Designing a minibinder for a bacterial KilA-N domain-containing protein

The binder covers a largely helical surface of this KilA-N domain-containing protein, where hydrophobic side chains lie among charged ones. All structures and binding changes here are computed predictions, not laboratory observations.

Target: MSNLTILNTAIRTSENLFCLNDLHRIGGKERRHEPNLFTRLDQTKELIAEIQQDSTILAVKTIRGTQGGTYACEELALAYAMWISPKFHLVVLRAFIAMHKGEAQKTPQIEPLVTEQEFHHILKNSDAVGLGWLWFEAFNMVEFIGHITPALEAIGSSFAPRAHSMKFEYGRHIHKLGKLIYTLTKDADFGHNTAPKRTLESEFNPPKPKTKAVALRRAF

Starting binder: GDDFDDFDFDLRDRRDRRRFLAAIFEVILEHYDEDDLEIFRAQLAAAERQLEDGDDDFRAFARAMARAIDHISDPEIRRFAQRELRIWMRFFGR

Computed backbone of the complex, before any changes:
């Protein structure tokens, strides 16, 4: 049973599918947005086919009777909300996020009986600088792989999938470790070549934008 | 996070489509992982610096979004973001 609630209204569910007719009602109940019109769209049929290609999950079904209506998986429900309007899509998106976070937060977590072991080491300035350079070199190698990946894809190179995987996996690791490296190195004296320090500062202590709306506009 | 309730978008406008899609992913990432949000913002800022003034390179933006999604650490959230990009591209990607 799903606890999807939108505007204080529980959305009916059946076998992890969500009632589009409830979304229709909440979204304004306009005739042009009836669920059967959505399911007839070519884009919707293509999306259904893609969803069912990947899984044992039924993307959509029709139920008859007192709980009758068109029931769809989460992805189709989000697509339906987007078809109604951008504002309604965000409302439904936030509701799904709240539902997932509630379920994730309610999943029992056994608190660790043992905290993570800590190590205490003294780093000389030269050790910190070395760590900064090691990180910077790895960062640049991953950046280079990312730079050439589109070219490899464009020519159909057999190396393109490997380059993509390396960029993804190494990039994640370098980013996560980079916060620690920044903390360990931010007060170190790099001498004349401060490129690692500047890159670490840029990646892990950037100037904050005034608002997220401003940051989004800059990204465009 | 910032307030997304004030979005008034005309999705026939390519700039509004890009802004809306970026807002969707920022909403997702803000609720799940601040580190992934920082990477996402950096990837989009880098992509924006590569776009020509007055040139609305839709394909380049979509590739930047896909790259940003690839950096999401939690596989469930990454799959969720991939589905959002798929929805958007099908209904507004032309």
């Amino acid at each position: 049973m799903s606890n999807l609630t939108i505007l204080n209204t529980a959305i009916r569910t059946s076998e992890n599918l969500f009632c589009l007719n409830d979304l229709h009602r909440i979204g304004g109940k306009e005739r042009r947005h009836e669920p059967n019109l959505f399911t007839r769209l070519d884009q919707t049929k293509e999306l259904i086919a893609e969803i069912q290609q990947d899984s044992t999950i039924l993307a959509v079904k029709t139920i008859r009777g007192t709980q009758g209506g068109t029931y769809a998986c989460e992805e189709l429900a989000l697509a339906y909300a987007m078809w109604i309007s951008p504002k309604f899509h965000l409302v439904v998106l936030r509701a799904f996020i709240a539902m997932h976070k509630g379920e994730a937060q309610k999943t029992p977590q056994i608190e660790p009986l043992v905290t993570e072991q800590e190590f205490h080491h003294i780093l000389k300035n030269s050790d910190a600088v070395g760590l900064g350079w090691l990180w910077f070199e790895a960062f640049n190698m991953v950046e280079f792989i990312g730079h050439i990946t589109p070219a490899l894809e464009a020519i159909g190179s057999s190396f393109a999938p490997r380059a993509h995987s390396m960029k993804f996996e190494y990039g994640r690791h370098i980013h996560k470790l980079g916060k620690l490296i920044y903390t360990l190195t931010k007060d170190a004296d790099f001498g004349h070549n401060t490129a690692p320090k500047r890159t670490l500062e840029s990646e892990f202590n950037p100037p904050k934008p005034k608002t997220k709306a401003v940051a989004l506009r800059r990204a465009f | 996070g910032d307030d997304f309730d004030d979005f008034d978008f005309d999705l026939r406008d390519r700039r509004d489509r890009r802004r809306f899609l970026a807002a969707i992913f920022e909403v997702i990432l803000e609720h799940y992982d601040e580190d992934d949000l920082e990477i996402f913002r950096a990837q989009l800022a880098a992509a924006e610096r590569q776009l020509e003034d007055g040139d609305d390179d839709f394909r380049a933006f979509a590739r930047a979004m896909a790259r940003a999604i690839d950096h999401i650490s939690d596989p469930e959230i990454r799959r969720f973001a991939q589905r959002e990009l798929r929805i958007w591209m099908r209904f507004f990607g032309r």

Mutated residues belong to the binder, and the residues they contact belong to the target. The starting binder is the first running best.

Candidate 1 changes loop residues Phe7, which rests on Leu90, to Ile, and Ile72, which lacks steady contact, to Arg. Which way does binding move?

Result: Sharply downward, by prediction, with no reliable pose. Losing the ring or introducing a charge could be responsible.

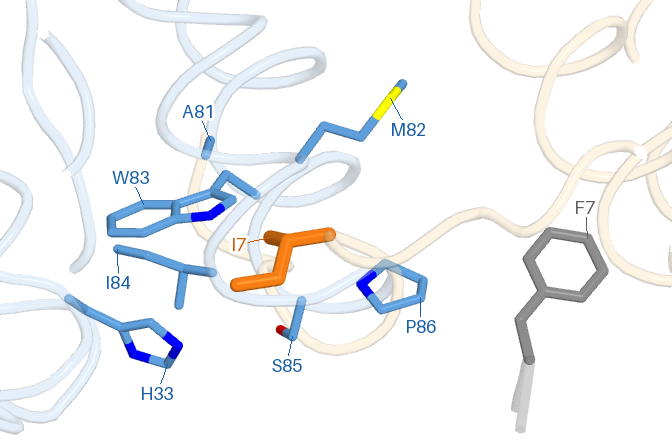
Phe7 to Ile near target Met82, Trp83 and Pro86, with old side chains gray, new ones orange and target residues blue. Throughout, dashed lines are the polar contacts of just the one model drawn; the text counts only contacts that most of the models share.

Candidate 2 changes noncontacting Phe61 to Trp and Arg86 to Lys. In helix 4, Arg86 touches Leu47 and forms salt bridges with Glu50 and Glu75. Is affinity enhanced?

Result: No, predicted affinity is diminished, and the pose is uncertain. Lysine keeps the charge but may bridge two acids less well.

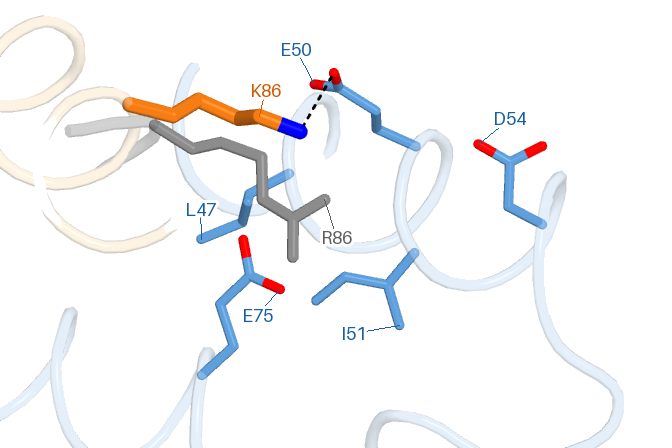
Arg86 to Lys near target Glu50, Asp54 and Glu75.

Candidate 3 changes Ile24, against His89 in helix 1, to Met, and Glu76, grazing His100, to Gln. Is affinity likely to rise or fall?

Result: It is predicted to fall. The binder shifts and Met24 adds contact with Leu90, which leaves the loss unexplained.

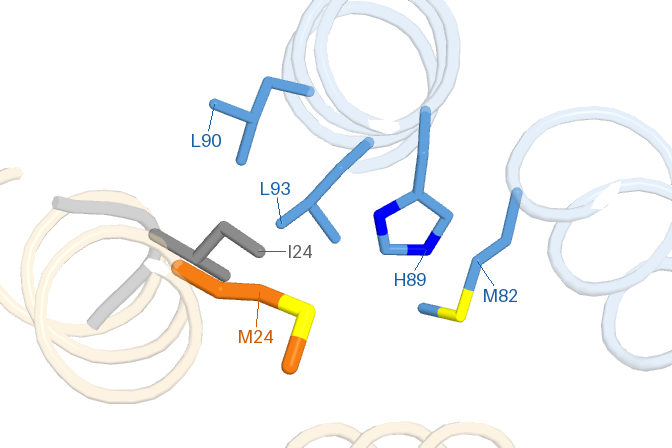
Ile24 to Met near target His89 and Leu90.

Candidate 4 changes Ala22 in helix 1 to Val and Glu48 in helix 2 to Ala. Neither steadily touches the target. How does binding respond?

Result: Predicted binding improves greatly, making this the running best. Both sites stay off the interface, but the binder resettles: its Phe9 meets target Pro86, and its Arg86 gains a salt bridge with Asp54. The effect is probably indirect.

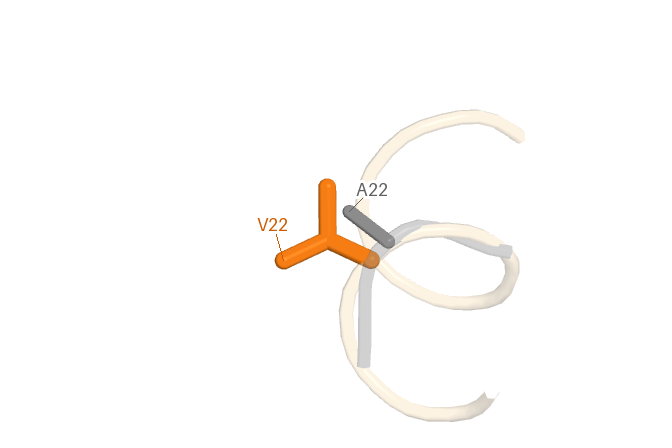
Ala22 to Val, with no target residue close enough to draw.

Candidate 5 changes noncontacting Asp2 to Val, Phe7 (now grazing Lys87) to Leu, His31 (against Ile97 and Lys101) to Asn, and Arg90 to Ile. Arg90 touches Gln43 and pairs with Glu46 and Glu50. Does affinity surpass the running best?

Result: Yes, predicted affinity is enhanced, and all four mutations are kept. Ile90 trades the salt bridges for packing on Leu47, Asn31 forms a backbone hydrogen bond with Lys101, and binder Phe4 reaches Leu90. Added hydrophobic contact may help, though no mutation is isolated.

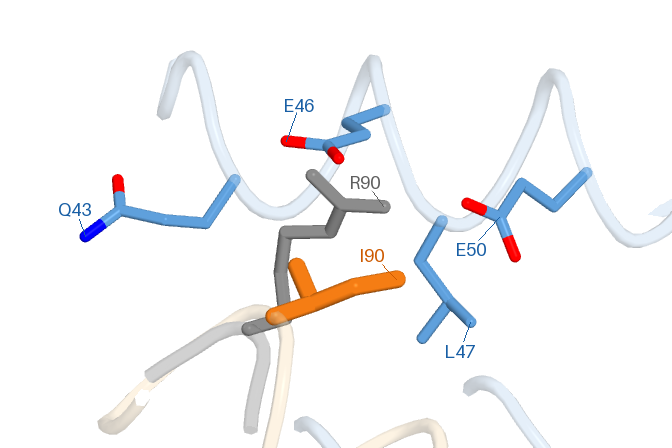
Arg90 to Ile near target Gln43, Glu46, Leu47 and Glu50.

Candidate 6 changes noncontacting Asp3 to Lys, Arg19 to Lys and Glu26 to Pro, plus Phe91, nestled against Phe38, Gln43 and Ala79, to Leu. Is a gain or loss likely?

Result: A large loss is predicted, without a dependable pose. Proline may disrupt helix 1, and leucine may underfill the ring's site.

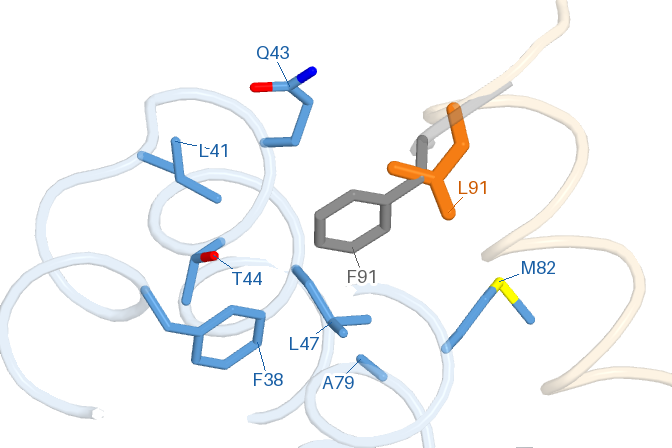
Phe91 to Leu near target Phe38, Gln43 and Ala79.

Candidate 7 changes Asp5, grazing Lys87, to Ala, and Glu84 to Asn. From helix 4, Glu84 hydrogen-bonds to His89 and touches Leu93. What direction does binding take?

Result: Predicted binding deteriorates steeply. Ala5 still grazes Lys87, but Asn84 only brushes Leu78. The shorter, neutral side chain seems a poor partner for His89.

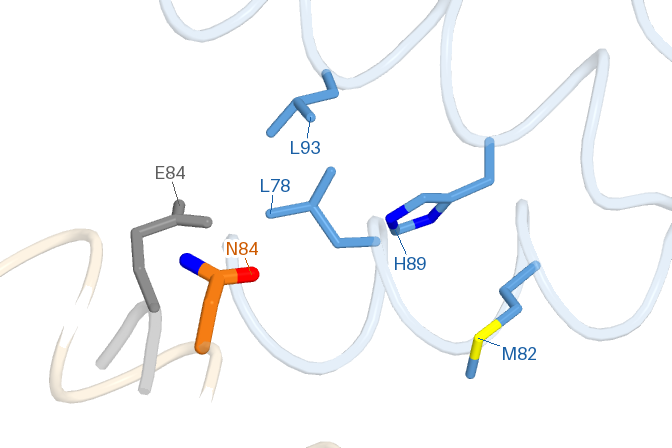
Glu84 to Asn near target Leu78, His89 and Leu93.

Candidate 8 changes Arg12, in a loop, to Ser, and Asp35, early in helix 2, to Pro. Neither has steady target contact. Is affinity enhanced?

Result: Yes, by prediction, and this becomes the running best. Neither site gains contact, while binder Phe4 moves from Leu90 to Lys87. Proline often suits the start of a helix and may steady the fold.

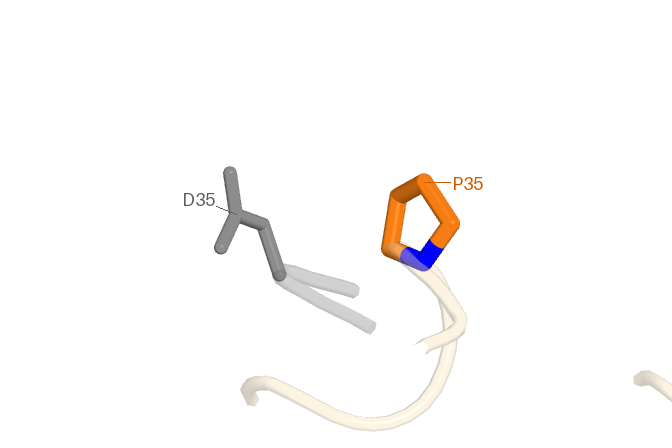
Asp35 to Pro, with no target residue within drawing range.

Candidate 9 changes Asp6 (grazing Pro86) to Gln, Phe80 (against Leu93, Phe96, Ile97 and His100) to His, Arg83 (paired with Glu74) to Tyr, and Glu84 (bonded to His89) to Leu. Will affinity likely rise or fall?

Result: A steep fall is predicted. His80 only skims Glu74, Tyr83 reaches Leu47 and Glu75, and Leu84 cannot hydrogen-bond. Binder Arg86 also loses two salt bridges, so weakened polar pairing is a plausible cause.

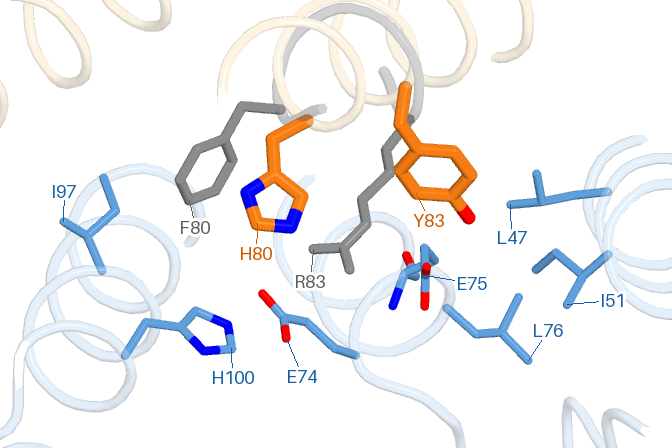
Phe80 to His and Arg83 to Tyr near target Glu74, Glu75 and Ile97.

Candidate 10 changes Asn31 (on Ile97 and Lys101) to Glu, Phe80 (on the patch around Phe96) to Tyr, Glu84 (bonded to His89) to Asp, and Ile87 (on Glu75, Leu78, Ala79 and Met82) to Tyr. Which way does binding go?

Result: Far downward in the prediction, and no trustworthy pose emerges. Aspartate may fall short of His89, and Tyr87 may crowd its site.

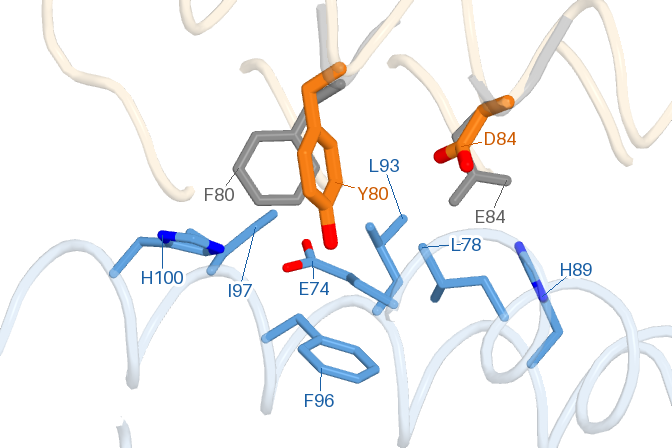
Phe80 to Tyr and Glu84 to Asp near target His89, Leu93 and Phe96.

Candidate 11 changes Val2 (on target Leu7) to Leu, Phe4 (on Gly27, Lys87 and Phe88) to Ile, Arg83 (paired with Glu74) to Gln, and Glu84 (bonded to His89) to Tyr. Is affinity enhanced?

Result: No, predicted affinity is greatly diminished. Leu2 loses contact, Ile4 moves to Leu90, and Gln83 lacks the salt bridge. Tyr84 still hydrogen-bonds to His89, suggesting that this bond alone is insufficient.

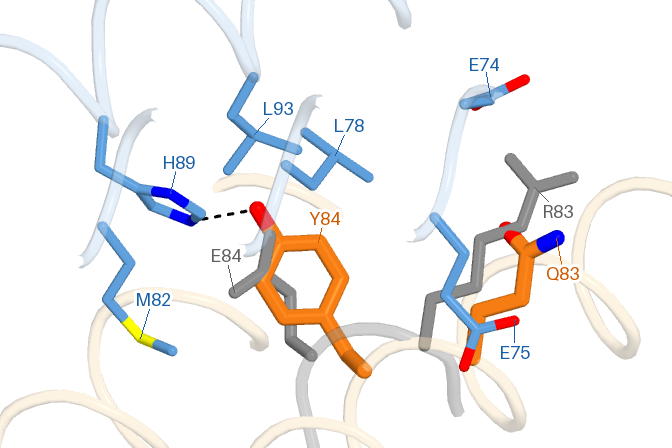
Glu84 to Tyr and Arg83 to Gln near target Glu74 and His89.

Candidate 12 changes Phe20 (on Met82, Pro86, His89 and Leu90) to Tyr, Val27 (on Leu93 and Arg94) to Asn, Asn31 (on Ile97 and Lys101) to Leu, and Glu76 (grazing His100) to Arg. Is a gain or loss likely?

Result: Probably neither; predicted affinity holds, and the running best stands. Tyr20 and Asn27 hydrogen-bond to His89 and Arg94 respectively, perhaps offsetting binder Arg83's lost salt bridge. Leu31 keeps the backbone bond to Lys101.

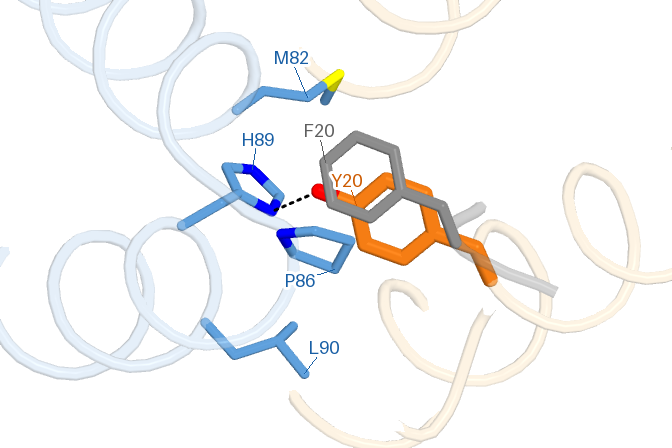
Phe20 to Tyr near target Met82, Pro86, His89 and Leu90.

Candidate 13 changes Phe4 (by Phe88) to Leu, Phe20 (between Met82 and Leu90) to Gln, Glu84 (bonded to His89) to Asn, and Phe91 (against Phe38) to Arg. How does binding respond?

Result: Predicted binding deteriorates severely. Leu4 moves to Leu90 and Arg94, Gln20 keeps only Pro86, Asn84 loses the hydrogen bond, and Arg91 leaves Phe38. Removing three rings probably sacrifices considerable packing.

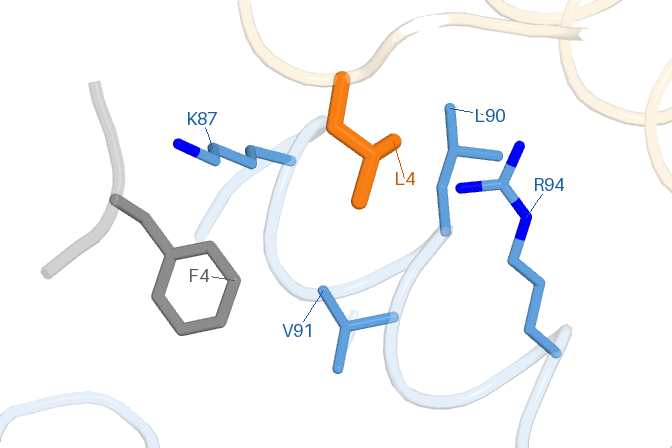
Phe4 to Leu near target Lys87, Leu90 and Arg94.

Candidate 14 changes Asp5, grazing Lys87, to Ala, and noncontacting Leu7 to Tyr. Does affinity surpass the running best?

Result: No, predicted affinity is comparable, so neither mutation is kept. Their contacts are unchanged. Tolerance of Ala5 here points to Asn84 as the likely problem in candidate 7.

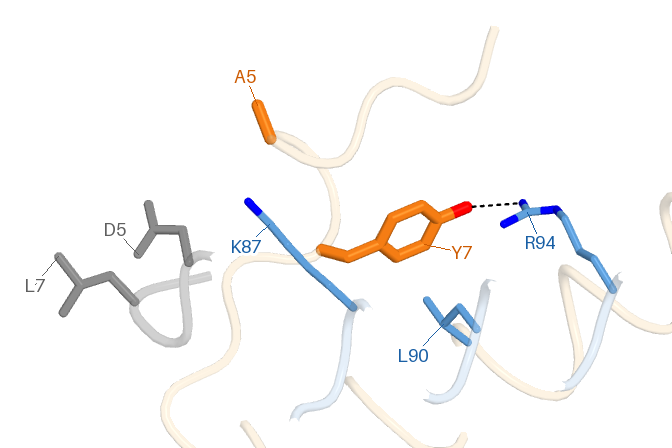
Leu7 to Tyr and Asp5 to Ala near target Lys87, Leu90 and Arg94.

Candidate 15 changes Val2, on target Leu7, to Ile, and Arg86, paired with Glu50, Asp54 and Glu75, to Tyr. Is affinity likely to rise or fall?

Result: It is predicted to fall. Ile2 loses contact, and Tyr86 rests on Leu47 and Glu50 without salt bridges. Together with candidate 2, this suggests the acidic cluster prefers arginine.

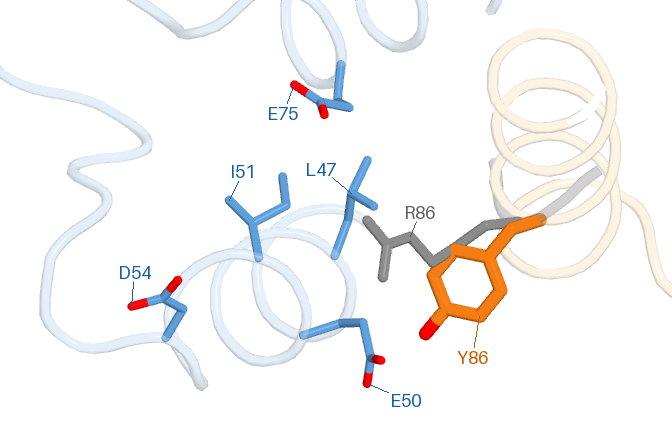
Arg86 to Tyr near target Leu47, Glu50, Asp54 and Glu75.

Candidate 16 changes noncontacting Gly1 to Ile, and Ile28, skimming Leu93 and Ile97, to Ala. Which way does binding move?

Result: Downward, by prediction. Both sites keep similar contacts, but binder Asn31 slips off Ile97. The smaller Ala28 may support helix 1 less well.

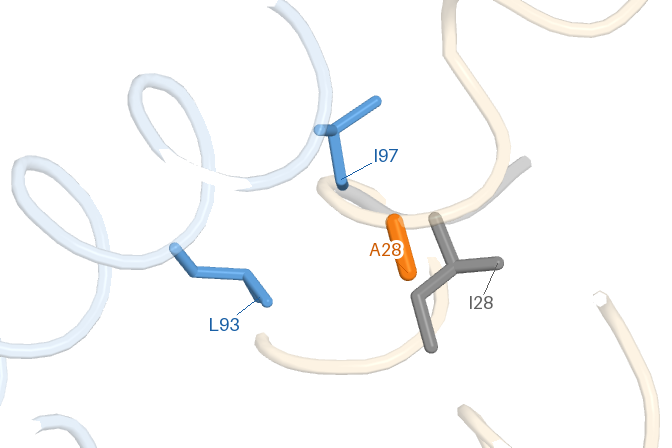
Ile28 to Ala near target Leu93 and Ile97.

Candidate 17 changes Val2 (on target Leu7) to Ala, Phe9 (on Pro86) to Met, Glu76 (grazing His100) to Pro, and Phe80 (on the patch around Phe96) to Pro. Is affinity enhanced?

Result: No, predicted affinity is comparable, and the running best stays. Of the four, only Met9 keeps contact. Binder Leu7 gains Pro86 and Lys87, and binder Val27 gains Leu90, possibly compensating. Phe80 appears dispensable in this combination.

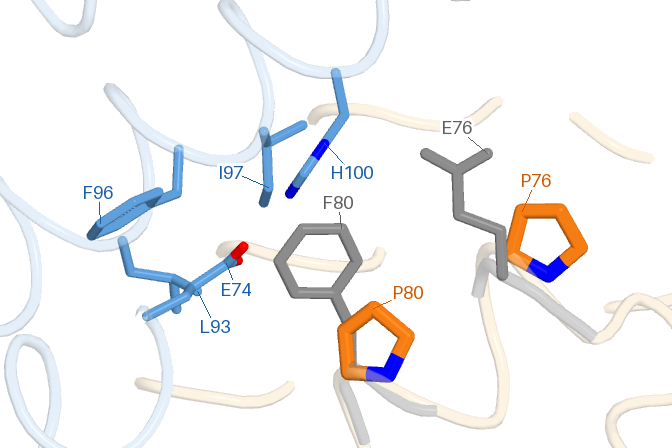
Phe80 to Pro and Glu76 to Pro near target Leu93, Phe96 and His100.

The best design overall is candidate 8, which also carries the mutations of candidates 4 and 5. It has a confident modelled interface and is predicted to bind far better than the starting binder.

Final binder: GVDFDDLDFDLSDRRDRRRFLVAIFEVILENYDEPDLEIFRAQLAAAARQLEDGDDDFRAFARAMARAIDHISDPEIRRFAQRELRIWMIFFGR

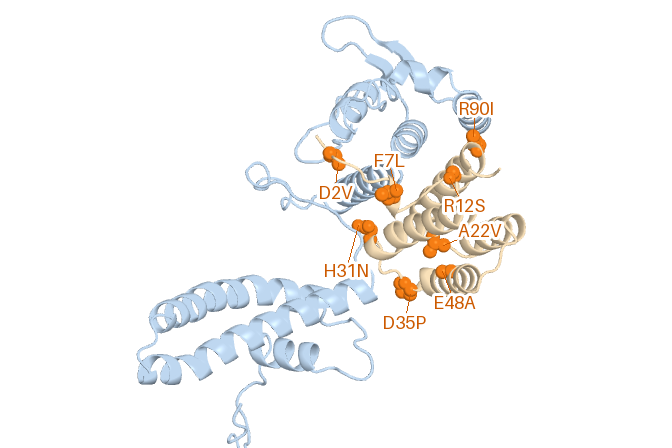
The final complex, with target pale blue, binder pale orange and side chains that differ from the start as orange spheres.

The predictions favor a binder whose helix 4 combines charge pairing with hydrophobic packing: Glu84 facing target His89, Arg86 among Glu50, Asp54 and Glu75, and Arg83 near Glu74. Beside them, binder Ile87 and Ile90 cover target Leu78 and Leu47, and Phe91 meets Phe38. In helix 1, they favor an aromatic ring at binder position 20 against target Met82, Pro86 and His89.

They weigh against replacing binder Glu84, since every candidate doing so fares far worse, and against replacing Arg86 or Phe91 or putting proline midway along helix 1. Because the mutations come in groups, these assignments remain inferences. Positions away from the interface also deserve attention, as two improvements arise entirely from residues with no steady target contact.